# Mutating a nanobody against acyl carrier protein

The target is acyl carrier protein (ACP) from Micromonospora.

Target sequence: MAEVVTRMAALLARVLEDPALAQEVTADTNLLLDLGIDSLHMITFLLAVEEEFDVEIDFESLDSIHLESVKAFCHFALDGDGR

Starting nanobody, numbered sequentially along the chain: QVQLVESGGALVQPGGSLRLSCAASGFISSIIVYRWYRQAPGKEREWVAAIIVPIGRLTYEDSVKGRFTISRDDARNTVYLQMNSLKPEDTAVYYCAAVREDNLEGFLNPKGYSHWGQGTQVTVSS

Folding the sequences together gives this model.
Amino acid sequence: MAEVVTRMAALLARVLEDPALAQEVTADTNLLLDLGIDSLHMITFLLAVEEEFDVEIDFESLDSIHLESVKAFCHFALDGDGR
Amino acid sequence: QVQLVESGGALVQPGGSLRLSCAASGFISSIIVYRWYRQAPGKEREWVAAIIVPIGRLTYEDSVKGRFTISRDDARNTVYLQMNSLKPEDTAVYYCAAVREDNLEGFLNPKGYSHWGQGTQVTVSS
């Protein structure tokens, strides 16, 4: 989990063009409320996650509960809940 | 201000085909996702298919995979749903919806945020 969160933080920092996020994002960071991602950035982030982790994400099953923390998002994207 | 108008619904026999159209007008340059939904009598509106415009990714609800194809004609600002091998359970009013690039809520919760037109009726019956 810790390594995965670090990799997610790096992706978020790149997608949002905010290098500080690589150090600031934690397992508890709320992607929706804390980061203010719009729909274009969300799609770009989801694609980056697919490439980084070699997974296929079901964009249509993504819901706000999966964005309440980086931990919740990791389970959605990587543990098969959104595959 | 984006306006979407659905057309092409008809009565067809099982196994038949139809192509639905969704004509978009207004401020369409910021649209990043188009979706098709359908609503059968007495049921909730359900997602059918989507196209993610920037990358051209096409996605489908499981029951329509291999039978339905979503596509887009940039020159006519129109999204299509080609429906083949139609079944009685495909009977519904079909709606299109659009998500703008600045609208995450519309991406996540289309029922609460999308503008719905009159739709177009598809009836599959012997």

Every structure and every effect on binding described here is predicted by computation, not measured.

## Design 1: P110->G

P110->G, in the binder's CDR3 loop, is predicted to be neutral for binding. Neither proline nor glycine keeps a steady contact with the target. Elsewhere, binder I55 picks up target I43 and binder L108 picks up target S64, to no net benefit. Since a rigid residue can give way to a very flexible one, the loop probably does not depend on the proline ring. The starting design is kept.

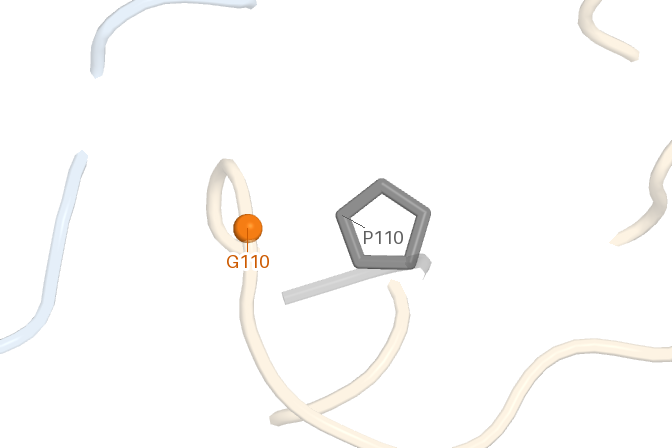
P110->G, with the old binder laid onto the new pose, the old side chain in gray and the new in orange; target residues, blue in other close-ups, are too distant to appear. Dashes in these pictures mark polar contacts in a single prediction; a bond that most other predictions lack is treated as absent in the text.

## Design 2: V33->A

Once V33->A is made in CDR1, the binder is expected to grip the target more loosely than the starting design does. Valine only grazes target I43, and alanine has no lasting contact. The effects spread, however: the backbone hydrogen bonds from binder R100 to target S39 and from binder E101 to target L40 disappear, and the packing around target F59 and E60 shifts. Valine may therefore help position its neighbors, and it stays.

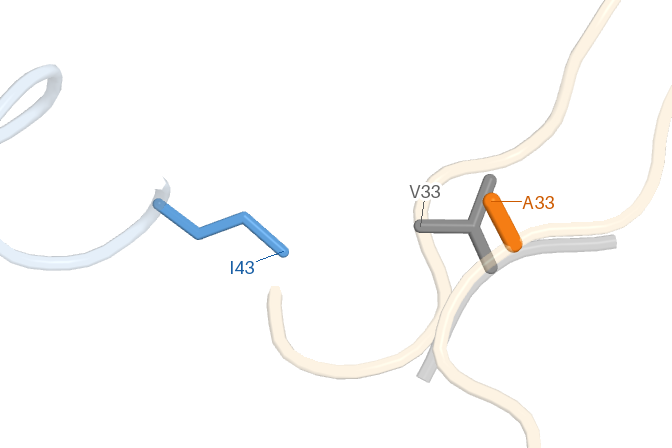
V33->A beside target I43.

## Design 3: E101->Q

With E101->Q in CDR3, binding is expected to stay level with the starting design. Glutamate uses its backbone to hydrogen-bond with target S39 and L40. Glutamine keeps the bonds to S39 and packs against L40 in place of bonding to it. In the binder's CDR2, P54 also reaches target L40, while I55 trades target L47 for F59. The negative charge appears dispensable, but removing it gains nothing, so E101 is retained.

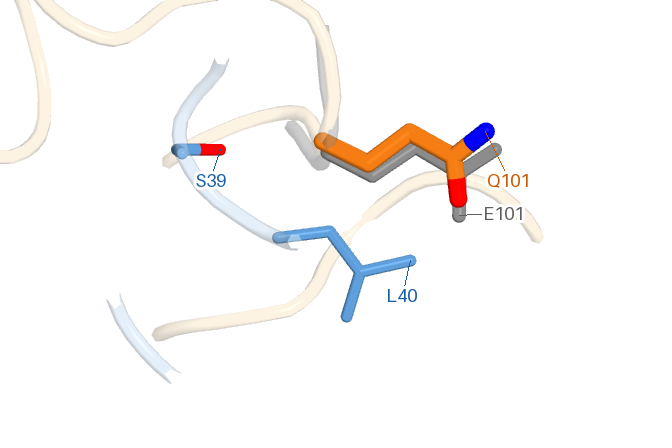
E101->Q with target S39 and L40.

## Design 4: I52->E

Relative to the starting design, I52->E in CDR2 makes the predicted interaction much weaker. Isoleucine rests against the hydrophobic side chains of target I43 and F59. The glutamate variant cannot be placed reliably on the target, so its contacts are unknown. A likely explanation is the cost of stripping water from a carboxylate and setting it against a nonpolar surface. The mutation is dropped.

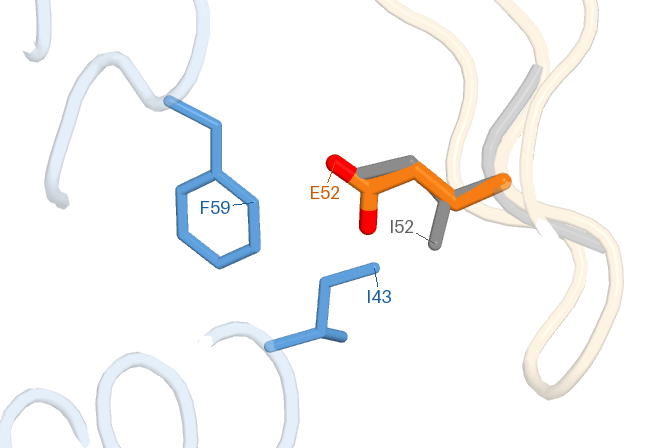
I52->E laid onto the earlier design's pose, with target I43 and F59.

## Design 5: R100->K

R100->K in CDR3 is computed to be neutral for binding. Arginine and lysine both make a backbone hydrogen bond to target S39. A main-chain contact can survive a change of side chain if the loop holds its shape, and this exchange also preserves the positive charge. The starting design remains the best so far.

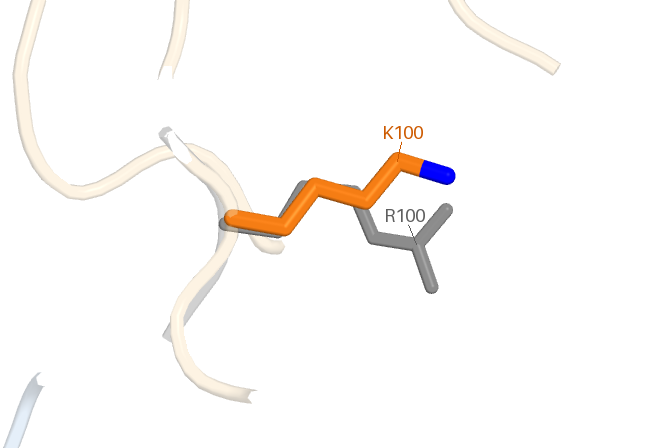
R100->K, with no target residue near enough to be drawn.

## Design 6: R35->K

Once R35->K is made in CDR1, the binder is predicted to hold the target more loosely than the starting design does. Arginine packs against target E60 and forms a salt bridge with it. Lysine does the same, so the contacts alone do not explain the loss. Arginine's longer reach and flat guanidinium group may suit the carboxylate better. R35 is kept.

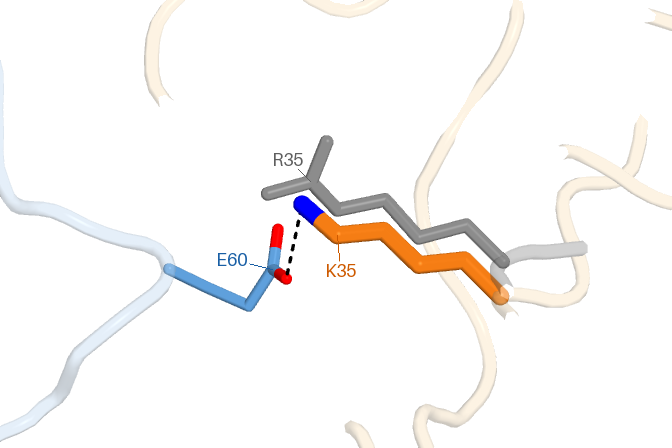
R35->K beside target E60.

## Design 7: A50->V

With A50->V in CDR2, binding is expected to increase relative to the starting design. Alanine scarcely reaches target E60, whereas the larger valine packs against it. Binder R57 also gains a hydrogen bond to the backbone of target I57. Even a charged residue such as glutamate has a hydrocarbon stem, and valine plausibly fills spare room beside it. V50 is carried forward in the new best design so far.

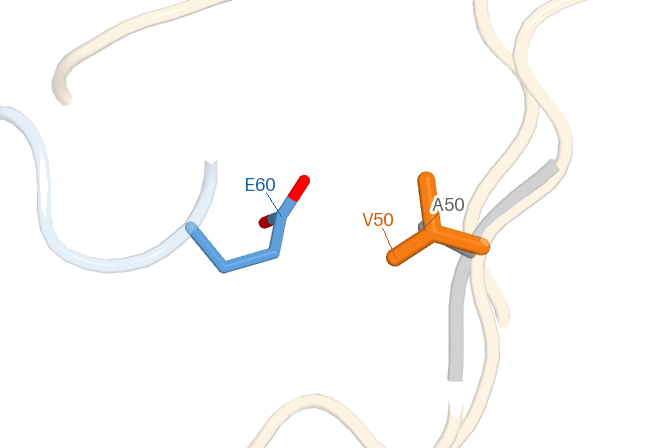
A50->V beside target E60.

## Design 8: R57->G

Relative to the best design so far, R57->G in CDR2 makes the modelled interaction far weaker. Arginine forms a salt bridge with target E50, hydrogen-bonds to the backbone of target I57 and lies against target F59. Glycine has no side chain for such work, and the variant yields no dependable bound structure. Lost contacts and a more flexible loop could both contribute. The binder keeps R57.

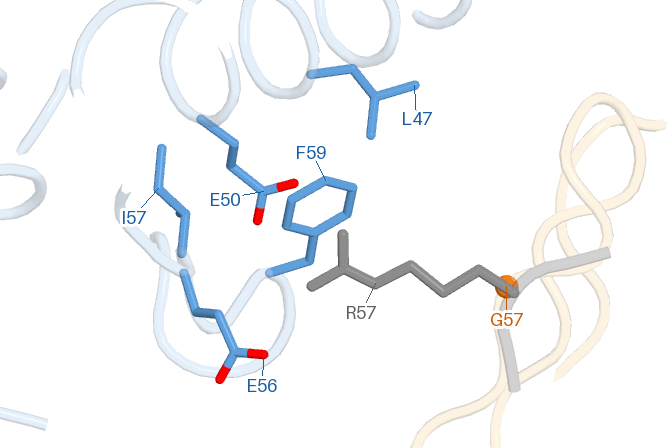
R57->G with target L47, E50, E56, I57 and F59.

## Design 9: R35->G

R35->G is predicted to be strongly unfavorable for binding. It removes the CDR1 side chain that forms a salt bridge with target E60, and no trustworthy arrangement of the complex emerges. Lysine kept that bridge and cost less, which suggests that the charge pair is an important anchor. The mutation is discarded.

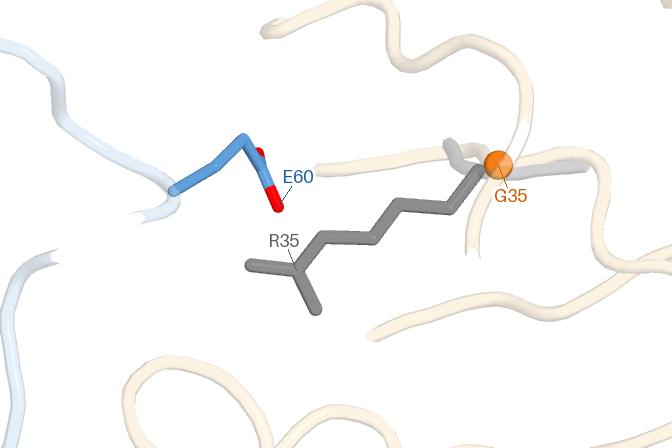
R35->G beside target E60.

## Design 10: L104->I

Once L104->I is made in CDR3, the binder is expected to grip the target more tightly than the best design so far does. Leucine contacts target L32, I37, D38 and M42. Isoleucine gives up I37 but keeps the rest, and binder F107 now packs against target S39.

The two side chains have the same size and differ in where they branch, so a subtle improvement in fit is plausible, although the contacts do not establish the cause. I104 is carried forward with V50.

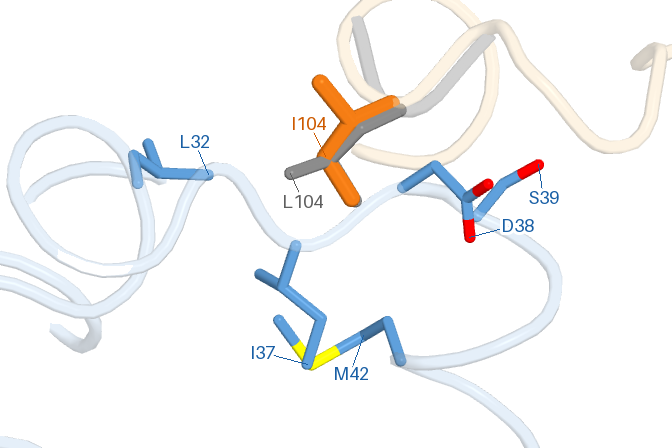
L104->I among target L32, I37, D38, S39 and M42.

## Design 11: I55->F

With I55->F in CDR2, binding is expected to rise above that of the best design so far. Isoleucine touches only target L47, while phenylalanine spreads across target I43, T44 and L47. Binder R57 also gains contact with target L47, though binder I32 loses target S39.

The target residues under the ring lie on neighboring turns of a helix, and a broad aromatic side chain probably covers that largely nonpolar face more completely. F55 joins V50 and I104 in the best design so far.

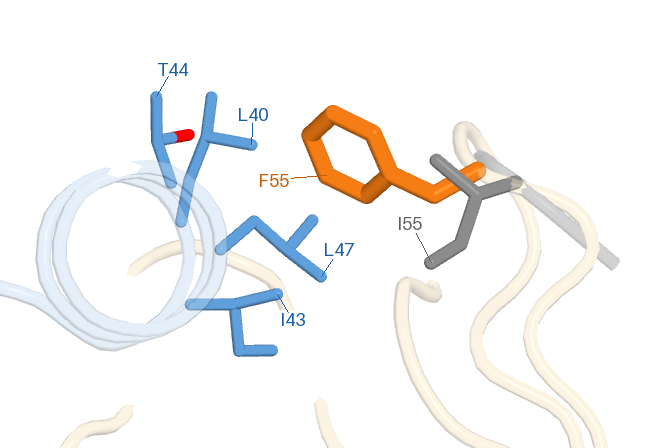
I55->F with target L40, I43, T44 and L47.

## Design 12: I52->R

Compared with the best design so far, I52->R makes the predicted interaction much weaker. Isoleucine in this CDR2 position still sits against target I43 and F59, whereas the arginine variant has no convincing placement. Both a negative and a positive side chain have now fared badly, pointing to a need for nonpolar character, though arginine's bulk may add to the problem. I52 stays.

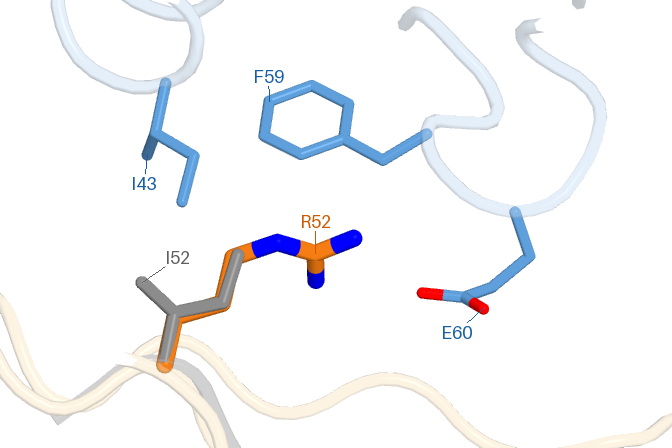
I52->R superimposed on the earlier design's pose, with target I43, F59 and E60.

## Design 13: F107->T

F107->T in CDR3 is computed to be highly unfavorable for binding. Phenylalanine lies among target S39, M42, I43, L46 and F59. Threonine reaches only S39, to which it adds a hydrogen bond. Binder R100 also loses its backbone bond to that serine, and binder E101 no longer packs against target L40. The new polar contact apparently cannot repay the loss of a ring set in a hydrophobic patch. F107 is retained.

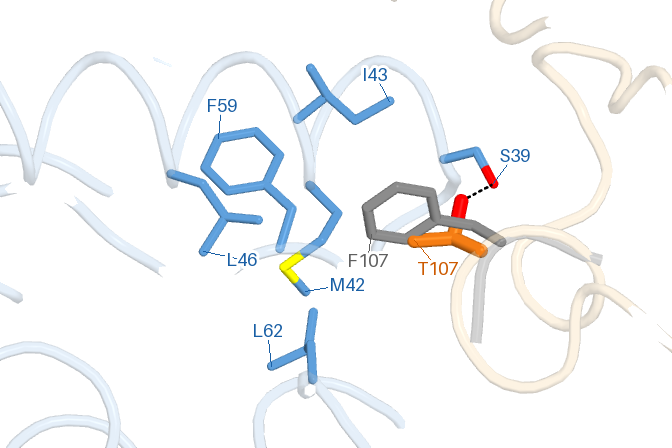
F107->T with target S39, M42, I43, L46, F59 and L62.

## Design 14: I104->K

After I104->K in CDR3, the binder is predicted to hold the target less tightly than the best design so far does. Isoleucine contacts target L32, D38 and M42, but lysine retains only D38 and forms no salt bridge with it. The loop's hydrogen bonding also shifts, with backbone bonds to target S39 lost at binder R100 and E101 and gained at binder N103 and F107. Despite the nearby acid, this site seems to prefer a hydrophobic side chain, and I104 is kept.

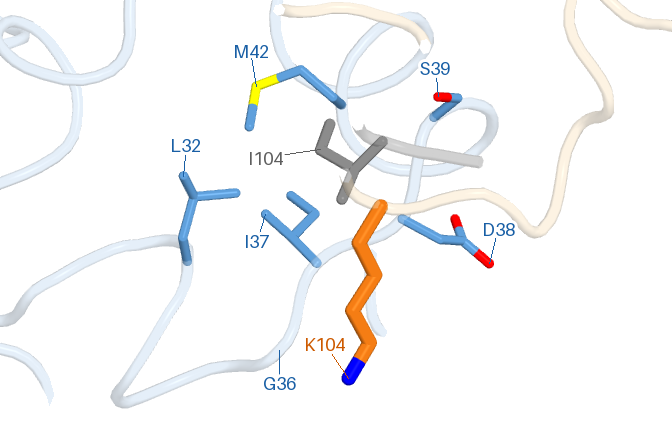
I104->K among target L32, G36, I37, D38, S39 and M42.

## Design 15: R35->H

With R35->H in CDR1, binding is expected to fall sharply relative to the best design so far. The salt bridge to target E60 gives way to a glancing touch. Histidine is shorter than arginine and mostly uncharged at neutral pH. Taken with lysine and glycine, it suggests that this position needs both reach and positive charge, best supplied by arginine. R35 remains.

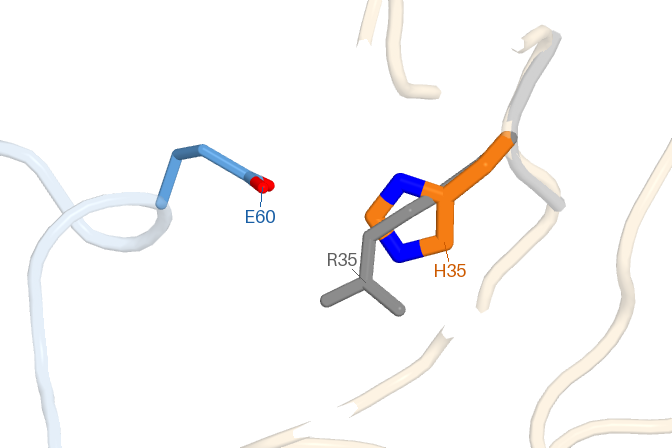
R35->H beside target E60.

## Design 16: L108->T

Relative to the best design so far, L108->T in CDR3 makes the computed interaction far weaker. Leucine nestles against target L32, L62 and L67, whereas threonine leaves that cluster and touches target D63. Backbone bonds from binder R100 and E101 to target S39 are lost as well, while binder N103 gains one. Threonine is probably too short and polar to hold this part of the loop against the target's leucines. The mutation is not kept.

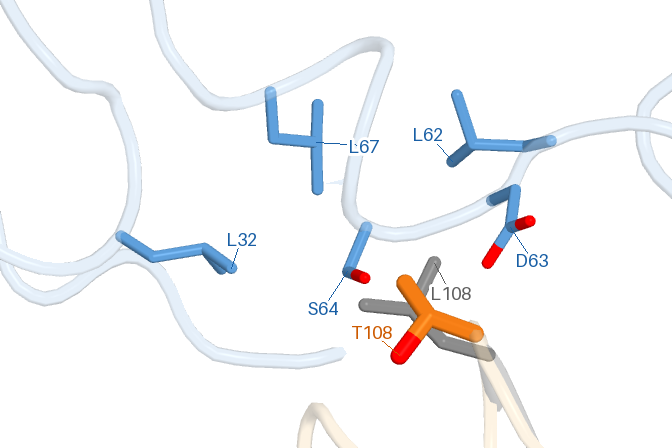
L108->T with target L32, L62, D63, S64 and L67.

## Design 17: I52->L

I52->L in CDR2 is predicted to be neutral for binding. Leucine packs against target I43 and F59 just as isoleucine does. The site appears to accept either branching pattern when size and hydrophobicity are preserved. With no advantage to the exchange, I52 stays.

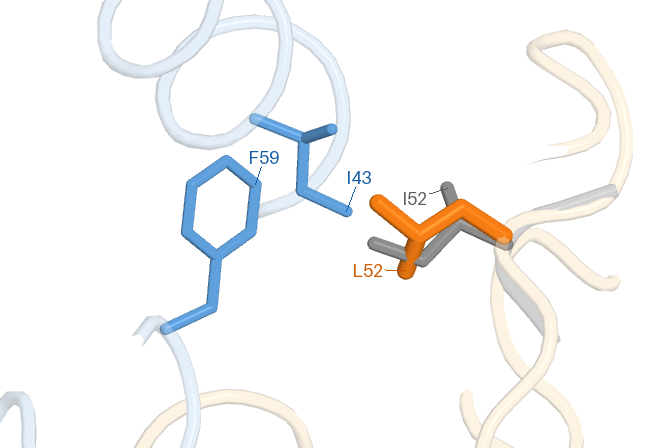
I52->L with target I43 and F59.

## Design 18: I52->P

Once I52->P is made, the binder is expected to grip the target far more loosely than the best design so far does. Isoleucine meets target I43 and F59, but the proline variant gives no reliable complex to inspect. Being nonpolar is evidently not enough here. Proline has less reach, restricts the backbone and lacks an amide hydrogen, any of which could upset CDR2. The mutation is set aside.

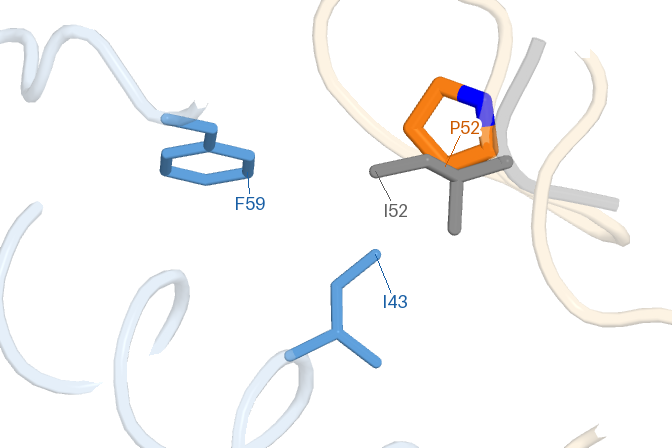
I52->P with target I43 and F59.

## The resulting design

The best design overall carries A50->V, I55->F and L104->I. It is predicted to bind far better than the starting nanobody, and its interface is modelled with confidence.

Final sequence: QVQLVESGGALVQPGGSLRLSCAASGFISSIIVYRWYRQAPGKEREWVAVIIVPFGRLTYEDSVKGRFTISRDDARNTVYLQMNSLKPEDTAVYYCAAVREDNIEGFLNPKGYSHWGQGTQVTVSS

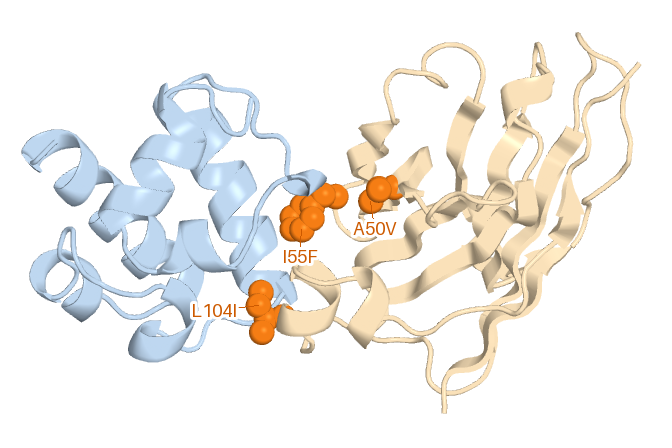
The whole final complex, with the target in pale blue, the binder in pale orange and the side chains that differ from the start as orange spheres.

## What this target wants from a binder

The predictions favor hydrophobic side chains fitted to the target's nonpolar helical surface. Binder F107 covers target M42, I43, L46 and F59, and binder F55 spans target I43, T44 and L47. Binder position 52 takes isoleucine or leucine against target I43 and F59. Position 104 does best with isoleucine against target L32 and M42, and position 108 favors leucine against target L32, L62 and L67.

Around this core, the predictions favor arginine at binder positions 35 and 57, paired with target E60 and E50 respectively. Valine is preferred to alanine at binder position 50, where it joins the framework's W47 against target E60, and at binder position 33, where its role seems indirect. Binder positions 100 and 101 form their hydrogen bonds through the backbone and tolerate conservative changes.

The changes to avoid, judged by predicted binding, are charge or proline at binder position 52, lysine at 104, a small polar residue such as threonine at 107 or 108, and loss of either salt-bridging arginine.